The target is a bacterial protein containing a PD-(D/E)XK endonuclease-like domain, and the sequence shown may be just one domain of it. The site spans helices, strands and loops, with hydrophobic patches and several acidic side chains.

Target sequence: MMDFNSTESFSGRISALVDIGLRKVRDEQSPRTYLGASRLGVACERALQFEYAQAPVDPGRETQGRILRIFERGHVMEDCMLNWLEKAGFTVLTRNEVGEQFGFSAVDERLQGHVDGVIVSGPEGFVYPALWEHKCLGAKSWRDLEKHRLAKSKPVYAAQVAIYQAYLGLHEAPALFTALNADTMDIYAELVPYNGELAQRMSDRAVKIILATDAGELLPRSFLDEEHWECRMCAWRNRCWTSGEATG

Starting minibinder, 68 residues: MKFRNDDKKGFYKQQQEMMKQLIKNDPELKKIYEKLYKKFLKSDLSSTEFFVEFLKEYGKYKKKKKKK

Predicted complex (target, then binder):
Amino acid sequence: MMDFNSTESFSGRISALVDIGLRKVRDEQSPRTYLGASRLGVACERALQFEYAQAPVDPGRETQGRILRIFERGHVMEDCMLNWLEKAGFTVLTRNEVGEQFGFSAVDERLQGHVDGVIVSGPEGFVYPALWEHKCLGAKSWRDLEKHRLAKSKPVYAAQVAIYQAYLGLHEAPALFTALNADTMDIYAELVPYNGELAQRMSDRAVKIILATDAGELLPRSFLDEEHWECRMCAWRNRCWTSGEATG
Amino acid sequence: MKFRNDDKKGFYKQQQEMMKQLIKNDPELKKIYEKLYKKFLKSDLSSTEFFVEFLKEYGKYKKKKKKK
Repeated sequence: MMDFNSTESFSGRISALVDIGLRKVRDEQSPRTYLGASRLGVACERALQFEYAQAPVDPGRETQGRILRIFERGHVMEDCMLNWLEKAGFTVLTRNEVGEQFGFSAVDERLQGHVDGVIVSGPEGFVYPALWEHKCLGAKSWRDLEKHRLAKSKPVYAAQVAIYQAYLGLHEAPALFTALNADTMDIYAELVPYNGELAQRMSDRAVKIILATDAGELLPRSFLDEEHWECRMCAWRNRCWTSGEATG
Repeated sequence: MKFRNDDKKGFYKQQQEMMKQLIKNDPELKKIYEKLYKKFLKSDLSSTEFFVEFLKEYGKYKKKKKKK
């Protein structure tokens, strides 16, 4: 029984109840059966392999409830950004009648990407149709993006834009990449020309991951030791390192 | 690796469903689609290239309607 009169634990109790509810909803969702194209720019191919294979995460590495709330904020802010773009005169194609995003599917449905939208018309001076991709970022991350631009600051997002442009055929117009500062509501915008070399590398990587995983083969570790910061944050760290070899 | 639709029978399901939805209750847009589709059948365009051509025509159509 919860002690609702304890001021020291009340916020923690509310968060725990929320987390239980959010995880229940997430756990009722069908598992993803494809490799997500938005993730292909991630440094570690073996981690992507574990994602694609639906390998069990290490105990204690399950997605935290706070992270689920951050994901939901992103979806809400994307809807806001769409509305603002439309008020600015852009026509953006996003979802079908039943609310499903459109996108692409490749490698016999084993690679899929779902887009935020495609801008089909709007103010003069832009080229249409153009891919639209949006992110909601914390203030520090947003300011880094503003300072260094997409390719340097957010190479995973740059890879996502490139492979989406390639598979959807939207490579003749630069993509509109927008990012909202979660603290200030400032809008970052960048026109992203198609990077065909990056798109080809990501497509090749996707095929490599899919074929290796389907053949039961574990790709090499991306880092020399498990103390690398990405390994320390990896949901499959123990699975990857404890046996020294393939875990499956 | 090539960046073309490997479905030799047609469009990605998602692309086809989107086009069907857009023309469903819009006879003028449906006429534009059908004219474009007839040209596509006689062309060397891929289904993805056709989808992009349809998006170009849809954008022109929507811009014209906003002025009216």

At the start, the binder's opening loop lies against target Ala166 and Tyr167, helix 1 crosses target Phe102, and helix 3 covers target Val120 and Pro129. All structures and outcomes here are computed, not measured. Each variant is built on the current lead, initially the starting design, and compared with it. Swapped residues always belong to the binder, and the partners they touch to the target.

Q: What do p.Asn5Tyr, p.Gly10Lys, p.Lys63Ala and p.Lys66Arg do together?

A: Asn5 and Gly10 have no steady partners. In helix 3, Lys63 grazes Gly122 and Glu124, and Lys66 hydrogen-bonds to Thr91. The predicted effect is positive, and this variant becomes the current lead. Tyr5 packs against Val207, while Arg66 keeps the Thr91 bond and adds one to the Gly89 backbone. The ring's hydrophobic cover and arginine's extra hydrogen-bond donors may both help, though neither is tested alone.

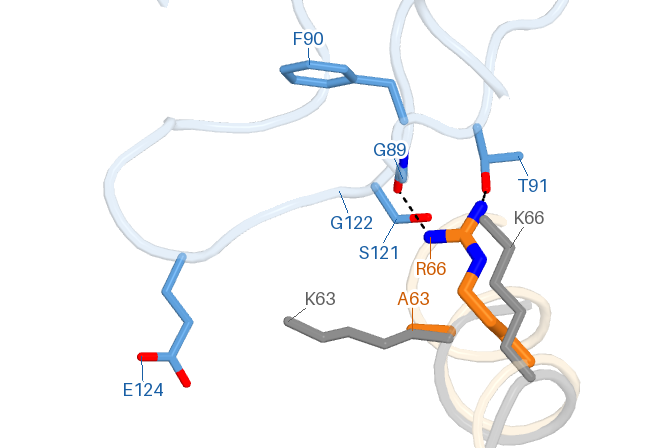
Swaps p.Lys66Arg and p.Lys63Ala near target Gly89, Thr91 and Ser121, with old side chains gray, new ones orange and target residues blue. These views use one predicted model apiece and draw its polar contacts as dashes; the discussion ignores those that don't recur across predictions.

Q: How about p.Phe3Tyr, p.Phe51Trp, p.Val52Ala and p.Leu55Gln?

A: Phe3 rests on Ala166, Tyr167 and Ser203. In helix 3, Phe51 meets Phe102, Val52 meets Gly169, and Leu55 covers Val120 and Pro129. The variant ranks far worse and cannot be placed reliably. Disturbing so much hydrophobic packing at once is a likely cause.

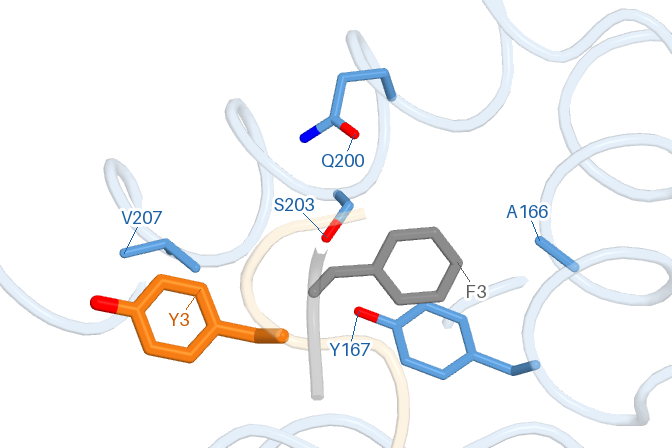
The p.Phe3Tyr swap beside target Ala166, Tyr167 and Ser203.

Q: What follows from p.Lys2Ile, p.Asp6Ala and p.Gln21Leu?

A: In the opening loop, Lys2 brushes Gln200 and Asp6 is free, while Gln21 in helix 1 lies against Asn96 and Glu97. Predicted binding is weaker. Ile2 and Ala6 both reach Tyr167 and the loop gains backbone hydrogen bonds, but binder Tyr12 leaves target Phe104 and Ser105. These mixed changes do not clearly explain the decline.

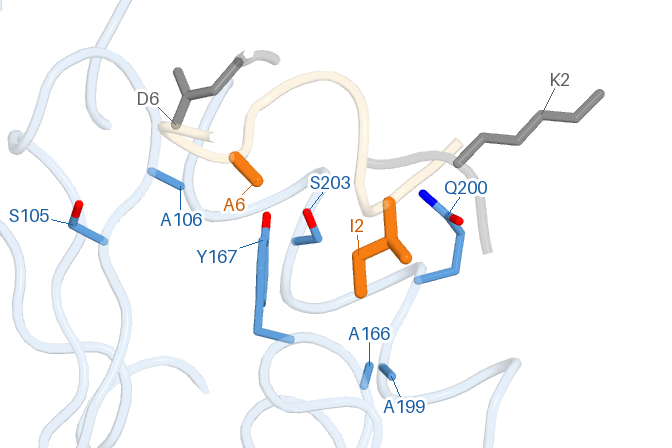
Swaps p.Lys2Ile and p.Asp6Ala near target Ala166 and Tyr167.

Q: What happens with p.Met1Tyr, p.Phe3Asn and p.Gly59Val?

A: Met1 has no steady partner in the current lead, Phe3 sits on the Tyr167 patch, and Gly59 skims Val120 and Ser121. This variant underperforms badly in silico. The binder shifts, with Tyr1 taking over Ala166 and Tyr167, Asn3 hardly touching, and Val59 meeting Val120. Lost hydrophobic packing at position 3 or crowding at 59 could be responsible.

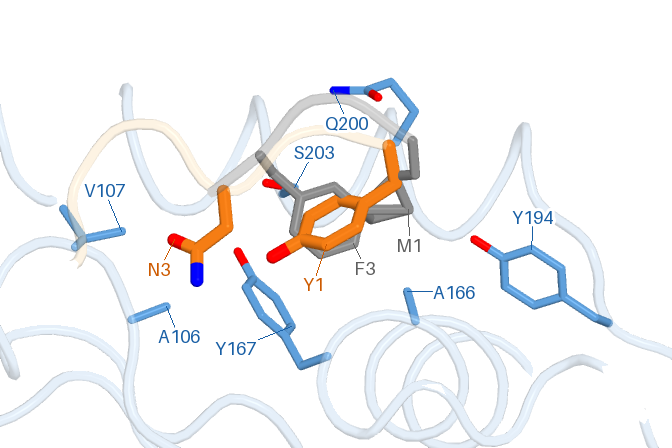
Swaps p.Met1Tyr and p.Phe3Asn near target Ala166, Tyr167 and Gln200.

Q: And p.Tyr5Phe, p.Lys56Pro, p.Ala63Trp and p.Arg66Ile?

A: Tyr5 touches Val207, Lys56 lies on Pro129 and forms a salt bridge with Glu172, Ala63 grazes Ser121, and Arg66 bonds to Gly89 and Thr91. The predicted effect is strongly negative, with no dependable pose. Proline probably disrupts helix 3, and neither it nor isoleucine can supply the former polar contacts.

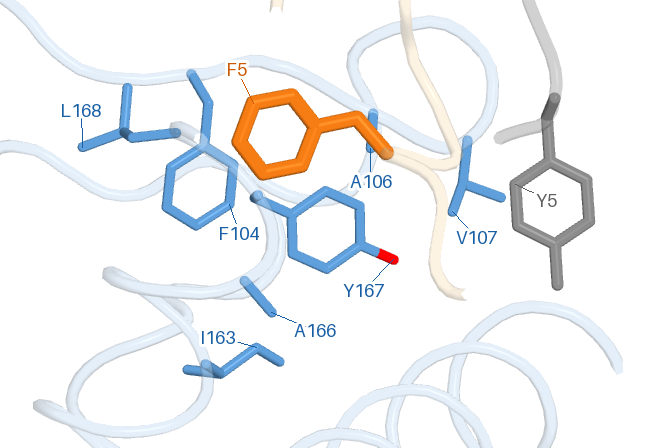
The p.Tyr5Phe swap, overlaid on the earlier pose, near target Val107 and Tyr167.

Q: How do p.Tyr5Glu, p.Met18Leu, p.Thr48Asp and p.Arg66Leu fare?

A: Tyr5 contacts Val207, Met18 contacts Phe102, Thr48 contacts Leu168, and Arg66 bonds to Gly89 and Thr91. The variant ranks worse. In a shifted pose, Leu18 keeps Phe102, but Glu5 and Asp48 lack steady partners and Leu66 only brushes Thr91. Carboxylates plausibly suit the nonpolar Val207 and Leu168 poorly.

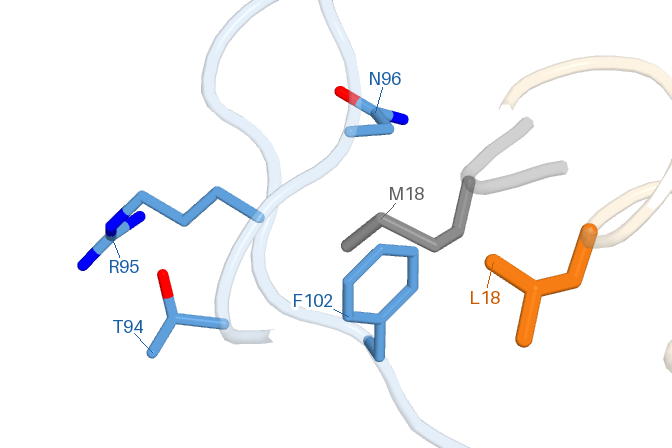
The p.Met18Leu swap beside target Arg95 and Phe102.

Q: What comes of p.Tyr12Phe, p.Gln21Ile and p.Leu55Arg?

A: Tyr12 lies on Phe104 and Ser105 and bonds to the Tyr167 backbone. Gln21 meets Asn96 and Glu97, and Leu55 covers Val120 and Pro129. Predicted binding is much weaker, and no reliable pose emerges. A charge forced onto the hydrophobic patch under position 55 is a reasonable suspect.

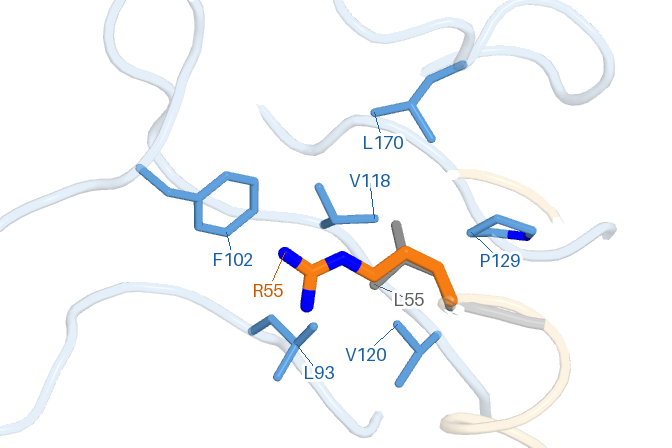
The p.Leu55Arg swap, overlaid on the earlier pose, near target Val120 and Pro129.

Q: What about p.Met1Ile, p.Thr48Ser, p.Tyr58Phe and p.Lys62Arg?

A: Met1 is free, while along helix 3 Thr48 touches Leu168, Tyr58 touches Val120 and Lys62 touches Thr91. The result ranks far worse. Ser48 bonds to the Tyr167 backbone and Phe58 adds Leu93, but Arg62 scarcely reaches Thr91 and binder Tyr5 loses target Val207. The contacts leave so large a drop unexplained.

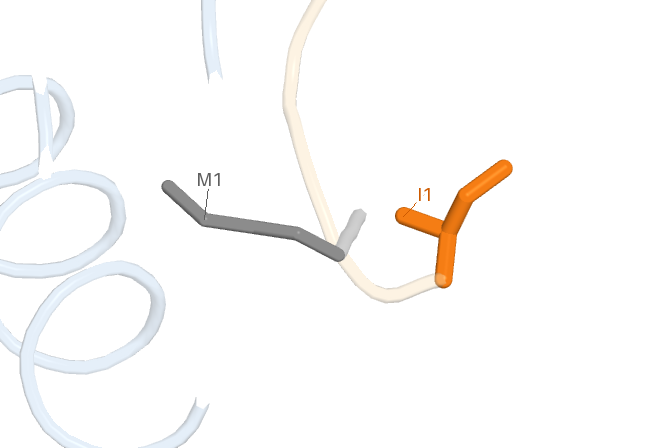
The p.Met1Ile swap, with the old binder overlaid on the new pose and no target residue close enough to draw.

Q: Where do p.Lys2Thr, p.Phe3Leu, p.Thr48Glu and p.Phe51His take the design?

A: Lys2 grazes Gln200, Phe3 covers the Tyr167 patch, Thr48 meets Leu168 and Phe51 meets Phe102. The predicted effect is sharply negative. Leu3 holds only Tyr167, Glu48 finds no steady partner, and the more polar His51 stays on Phe102. Binder Lys10 gains a salt bridge to target Glu109, which apparently cannot offset the reduced hydrophobic packing.

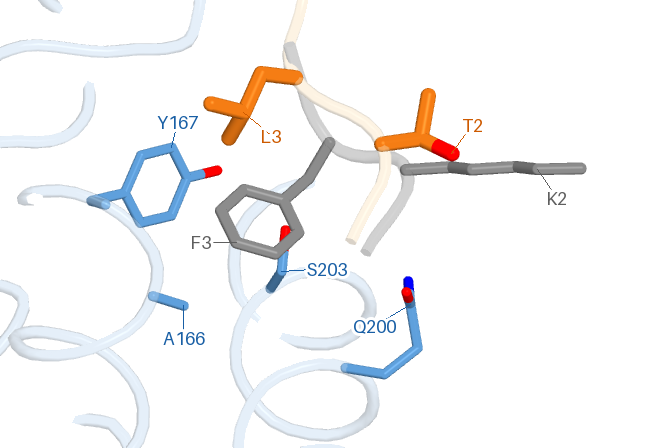
Swaps p.Phe3Leu and p.Lys2Thr near target Tyr167 and Gln200.

Q: What is the effect of p.Gln14Lys, p.Val52Gln and p.Ala63Ser?

A: Gln14 in helix 1 lies on Phe102 and Gly103 and bonds to Ser105. Val52 touches Gly169, and Ala63 skims Ser121. In silico, the variant underperforms by a wide margin. Lys14 bonds to His114 and Gln52 to Glu172, yet binder Leu55 and Lys62 lose target Val120 and Thr91, respectively. The new bonds may come at the expense of helix 3 packing.

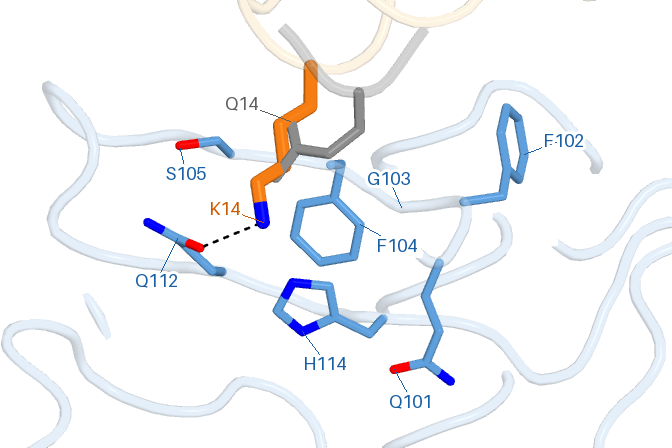
The p.Gln14Lys swap near target Phe104, Ser105 and His114.

Q: How does the design respond to p.Lys2Ala, p.Phe3Leu and p.Lys64Arg?

A: Lys2 brushes Gln200, Phe3 rests on Ala166, Tyr167 and Ser203, and Lys64 is free. Predicted binding is essentially unchanged, so the current lead stays. Leu3 retains Ala166 and Tyr167, and the Ala2 backbone bonds to Gln200. Leucine seems an adequate hydrophobic substitute in this setting.

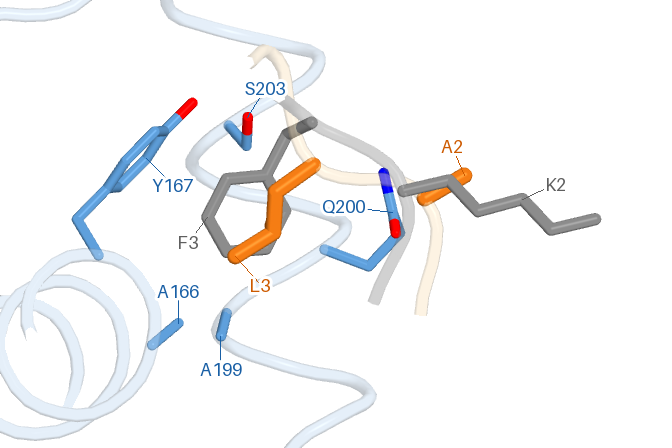
Swaps p.Phe3Leu and p.Lys2Ala near target Ala166, Tyr167 and Gln200.

Q: What if p.Phe3Leu comes with p.Gly59Ala and p.Ala63Lys?

A: Phe3 occupies the Tyr167 patch, Gly59 skims Val120 and Ser121, and Ala63 grazes Ser121. This combination ranks worse. Leu3 again holds Ala166 and Tyr167, but Ala59 meets Tyr128 and the binder shifts. Even a methyl group at 59 may change how helix 3 sits.

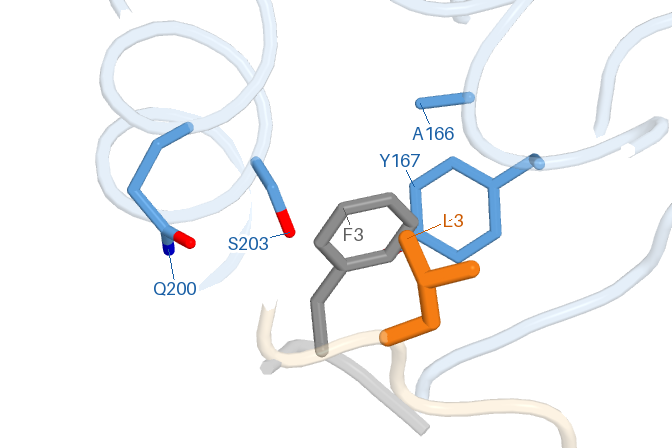
The p.Phe3Leu swap beside target Ala166 and Tyr167.

Q: What do p.Gln21His, p.Val52Ser, p.Leu55Glu and p.Arg66Val bring?

A: Gln21 touches Asn96 and Glu97, Val52 touches Gly169, Leu55 covers Val120 and Pro129, and Arg66 bonds to Gly89 and Thr91. Predicted binding is far weaker, and the binder's placement is uncertain. Making the hydrophobic face of helix 3 polar probably contributes.

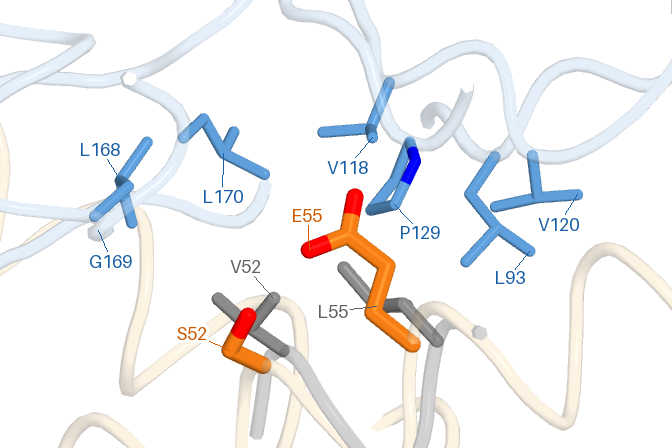
Swaps p.Leu55Glu and p.Val52Ser, overlaid on the earlier pose, near target Val120, Pro129 and Gly169.

Q: And p.Leu55Tyr, p.Lys62Met and p.Arg66Leu?

A: Leu55 sits on Val120 and Pro129, while Lys62 and Arg66 both engage Thr91. The variant greatly underperforms in silico. Tyr55 keeps both partners and adds Leu93, but the pose shifts, and Met62 and Leu66 make only glancing contact. The ring may be too bulky, or the loss of arginine's hydrogen bonds may matter more.

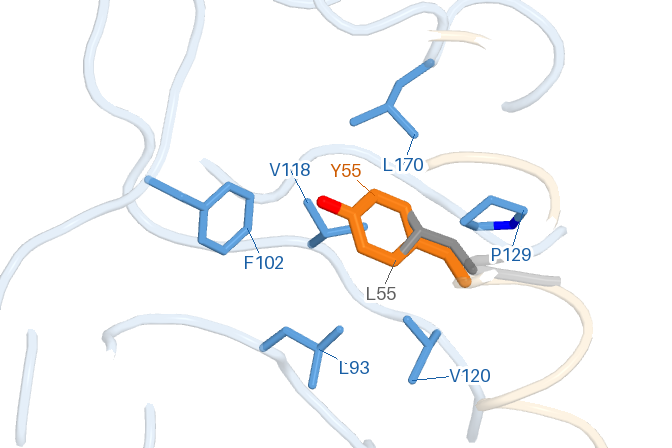
The p.Leu55Tyr swap among target Leu93, Val120 and Pro129.

Q: How do p.Phe3Leu, p.Arg4Glu and p.Gly59Ala compare?

A: Phe3 covers the Tyr167 patch, Arg4 is free, and Gly59 lies lightly on Val120 and Ser121. The predicted effect is negative. Leu3 keeps Ala166 and Tyr167, Glu4 makes only faint contacts, and Ala59 again meets Tyr128 in a shifted pose. The repeat adds to the suspicion that position 59 has little room.

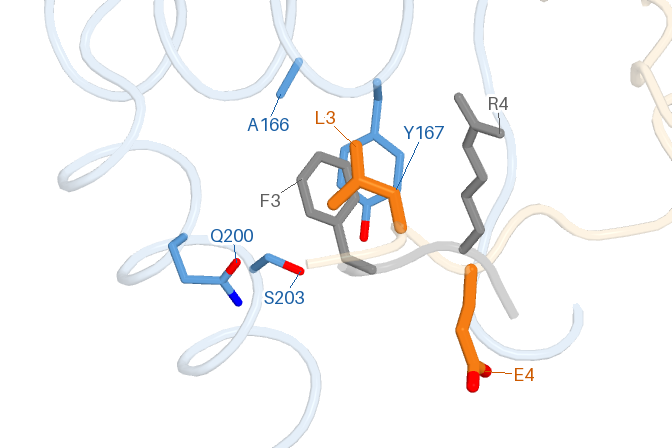
Swaps p.Phe3Leu and p.Arg4Glu near target Ala166 and Tyr167.

Q: What results from p.Phe3Leu, p.Tyr12Leu, p.Asp44Gly and p.Gly59Ala?

A: Phe3 and Gly59 start as before, Tyr12 touches Phe104, Ser105 and the Tyr167 backbone, and loop residue Asp44 is free. The variant ranks much worse. Ala59 meets Tyr128 as the binder shifts once more, and Leu12 has no steady partner. Losing the ring at 12 may compound the displacement.

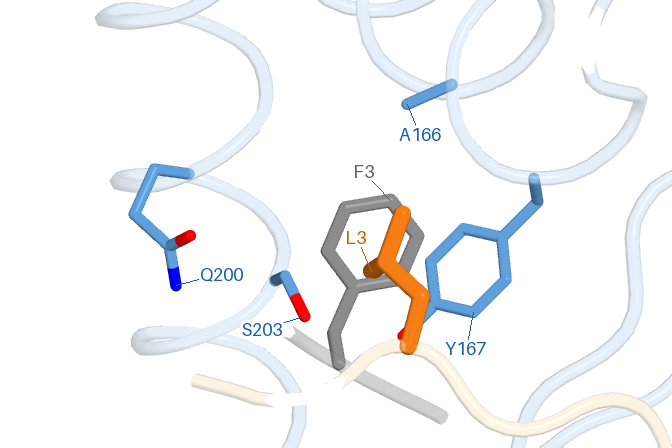
The p.Phe3Leu swap near target Tyr167 and Ser203.

Q: What happens with p.Asp6Ala, p.Phe11Asn and p.Glu57Ala?

A: Asp6 in the loop, Phe11 in helix 1 and Glu57 in helix 3 all lack steady partners. Predicted binding is stronger, making this the current lead. Ala6 packs against Tyr167, Asn11 lies on Phe104 and Ser105 and bonds to the Ser105 backbone, and Ala57 stays free. Binder Tyr5 and Asp7 pair backbone to backbone with target Val107 and Ser105, while binder Tyr12 gives up its contacts. That pairing also appears in the earlier, lower-ranking p.Asp6Ala variant, so alanine may seat the loop while the benefit depends on its companions, perhaps Asn11.

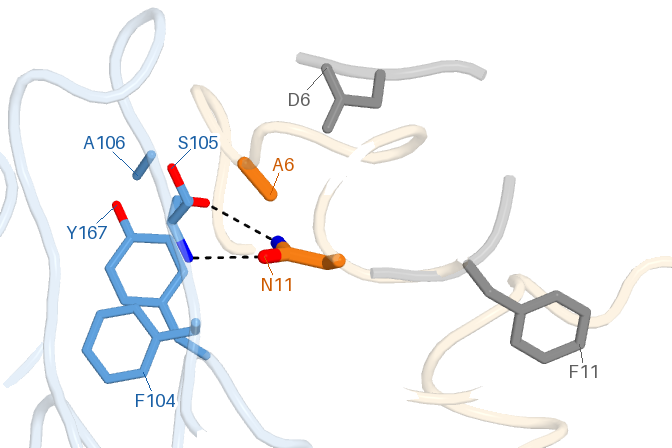
Swaps p.Asp6Ala and p.Phe11Asn near target Phe104, Ser105 and Tyr167, with the old binder overlaid on the new pose.

Q: What about p.Asp7Asn, p.Leu55Ala and p.Tyr58Leu?

A: Asp7 now bonds to Ser105 and the backbones of Ala106, Asp108 and Glu109. Leu55 covers Val120 and Pro129, and Tyr58 covers Leu93 and Val120. The predicted effect is strongly negative. Asn7 merely rests on Val107, Ala55 keeps only Pro129, and Leu58 only Val120. An amide probably cannot replace a carboxylate in accepting these backbone hydrogen bonds, and smaller side chains likely underfill the hydrophobic patch.

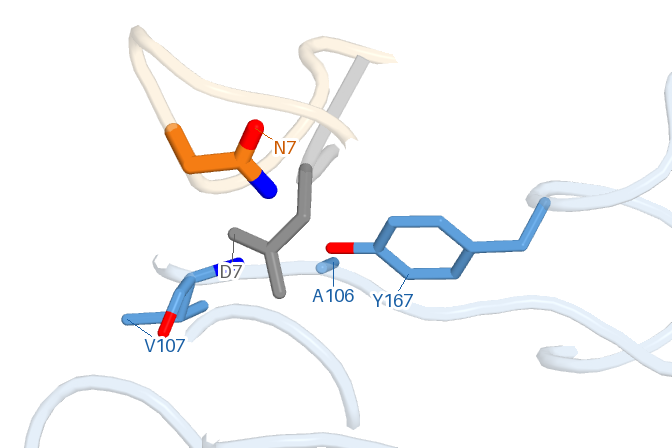
The p.Asp7Asn swap near target Ala106, Val107 and Tyr167, with the old binder overlaid on the new pose.

The best design overall carries p.Asn5Tyr, p.Gly10Lys, p.Lys63Ala and p.Lys66Arg, plus p.Asp6Ala, p.Phe11Asn and p.Glu57Ala. It ranks far better than the start, and its interface is predicted with confidence.

Final sequence: MKFRYADKKKNYKQQQEMMKQLIKNDPELKKIYEKLYKKFLKSDLSSTEFFVEFLKAYGKYKAKKRKK

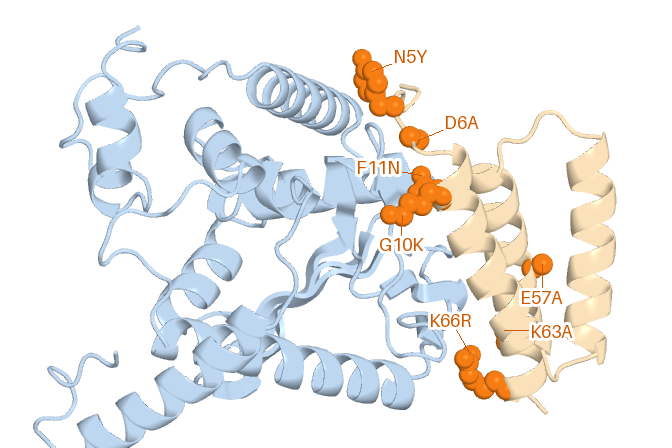
The whole final complex, with the target pale blue, the binder pale orange and side chains that differ from the start as orange spheres.

Q: What does this target want from a binder?

A: Since the swaps come in groups, preferences at single positions are inferences. In the binder's opening loop, the predictions favor hydrophobic side chains at 3, 5 and 6, covering target Ala166, Tyr167 and Val207. They also favor hydrogen bonding along target Ser105 to Glu109, supplied by binder Asp7 and Asn11 and the loop backbone, with binder Lys10 opposite target Glu109.

On helix 3, they favor a nonpolar face, with binder Phe51 on target Phe102, Val52 on target Gly169, and Leu55 and Tyr58 over target Leu93, Val120 and Pro129. Long basic side chains border it, with binder Lys56 near target Glu172, and binder Lys62 and Arg66 near target Thr91.

The predictions disfavor variants with polar, much smaller or bulkier residues at binder position 55, acids at 48, anything larger than glycine at 59, nonpolar residues at 66, or proline within helix 3. Added contacts alone are a poor guide, as many lower-ranking variants gain some while giving up existing packing.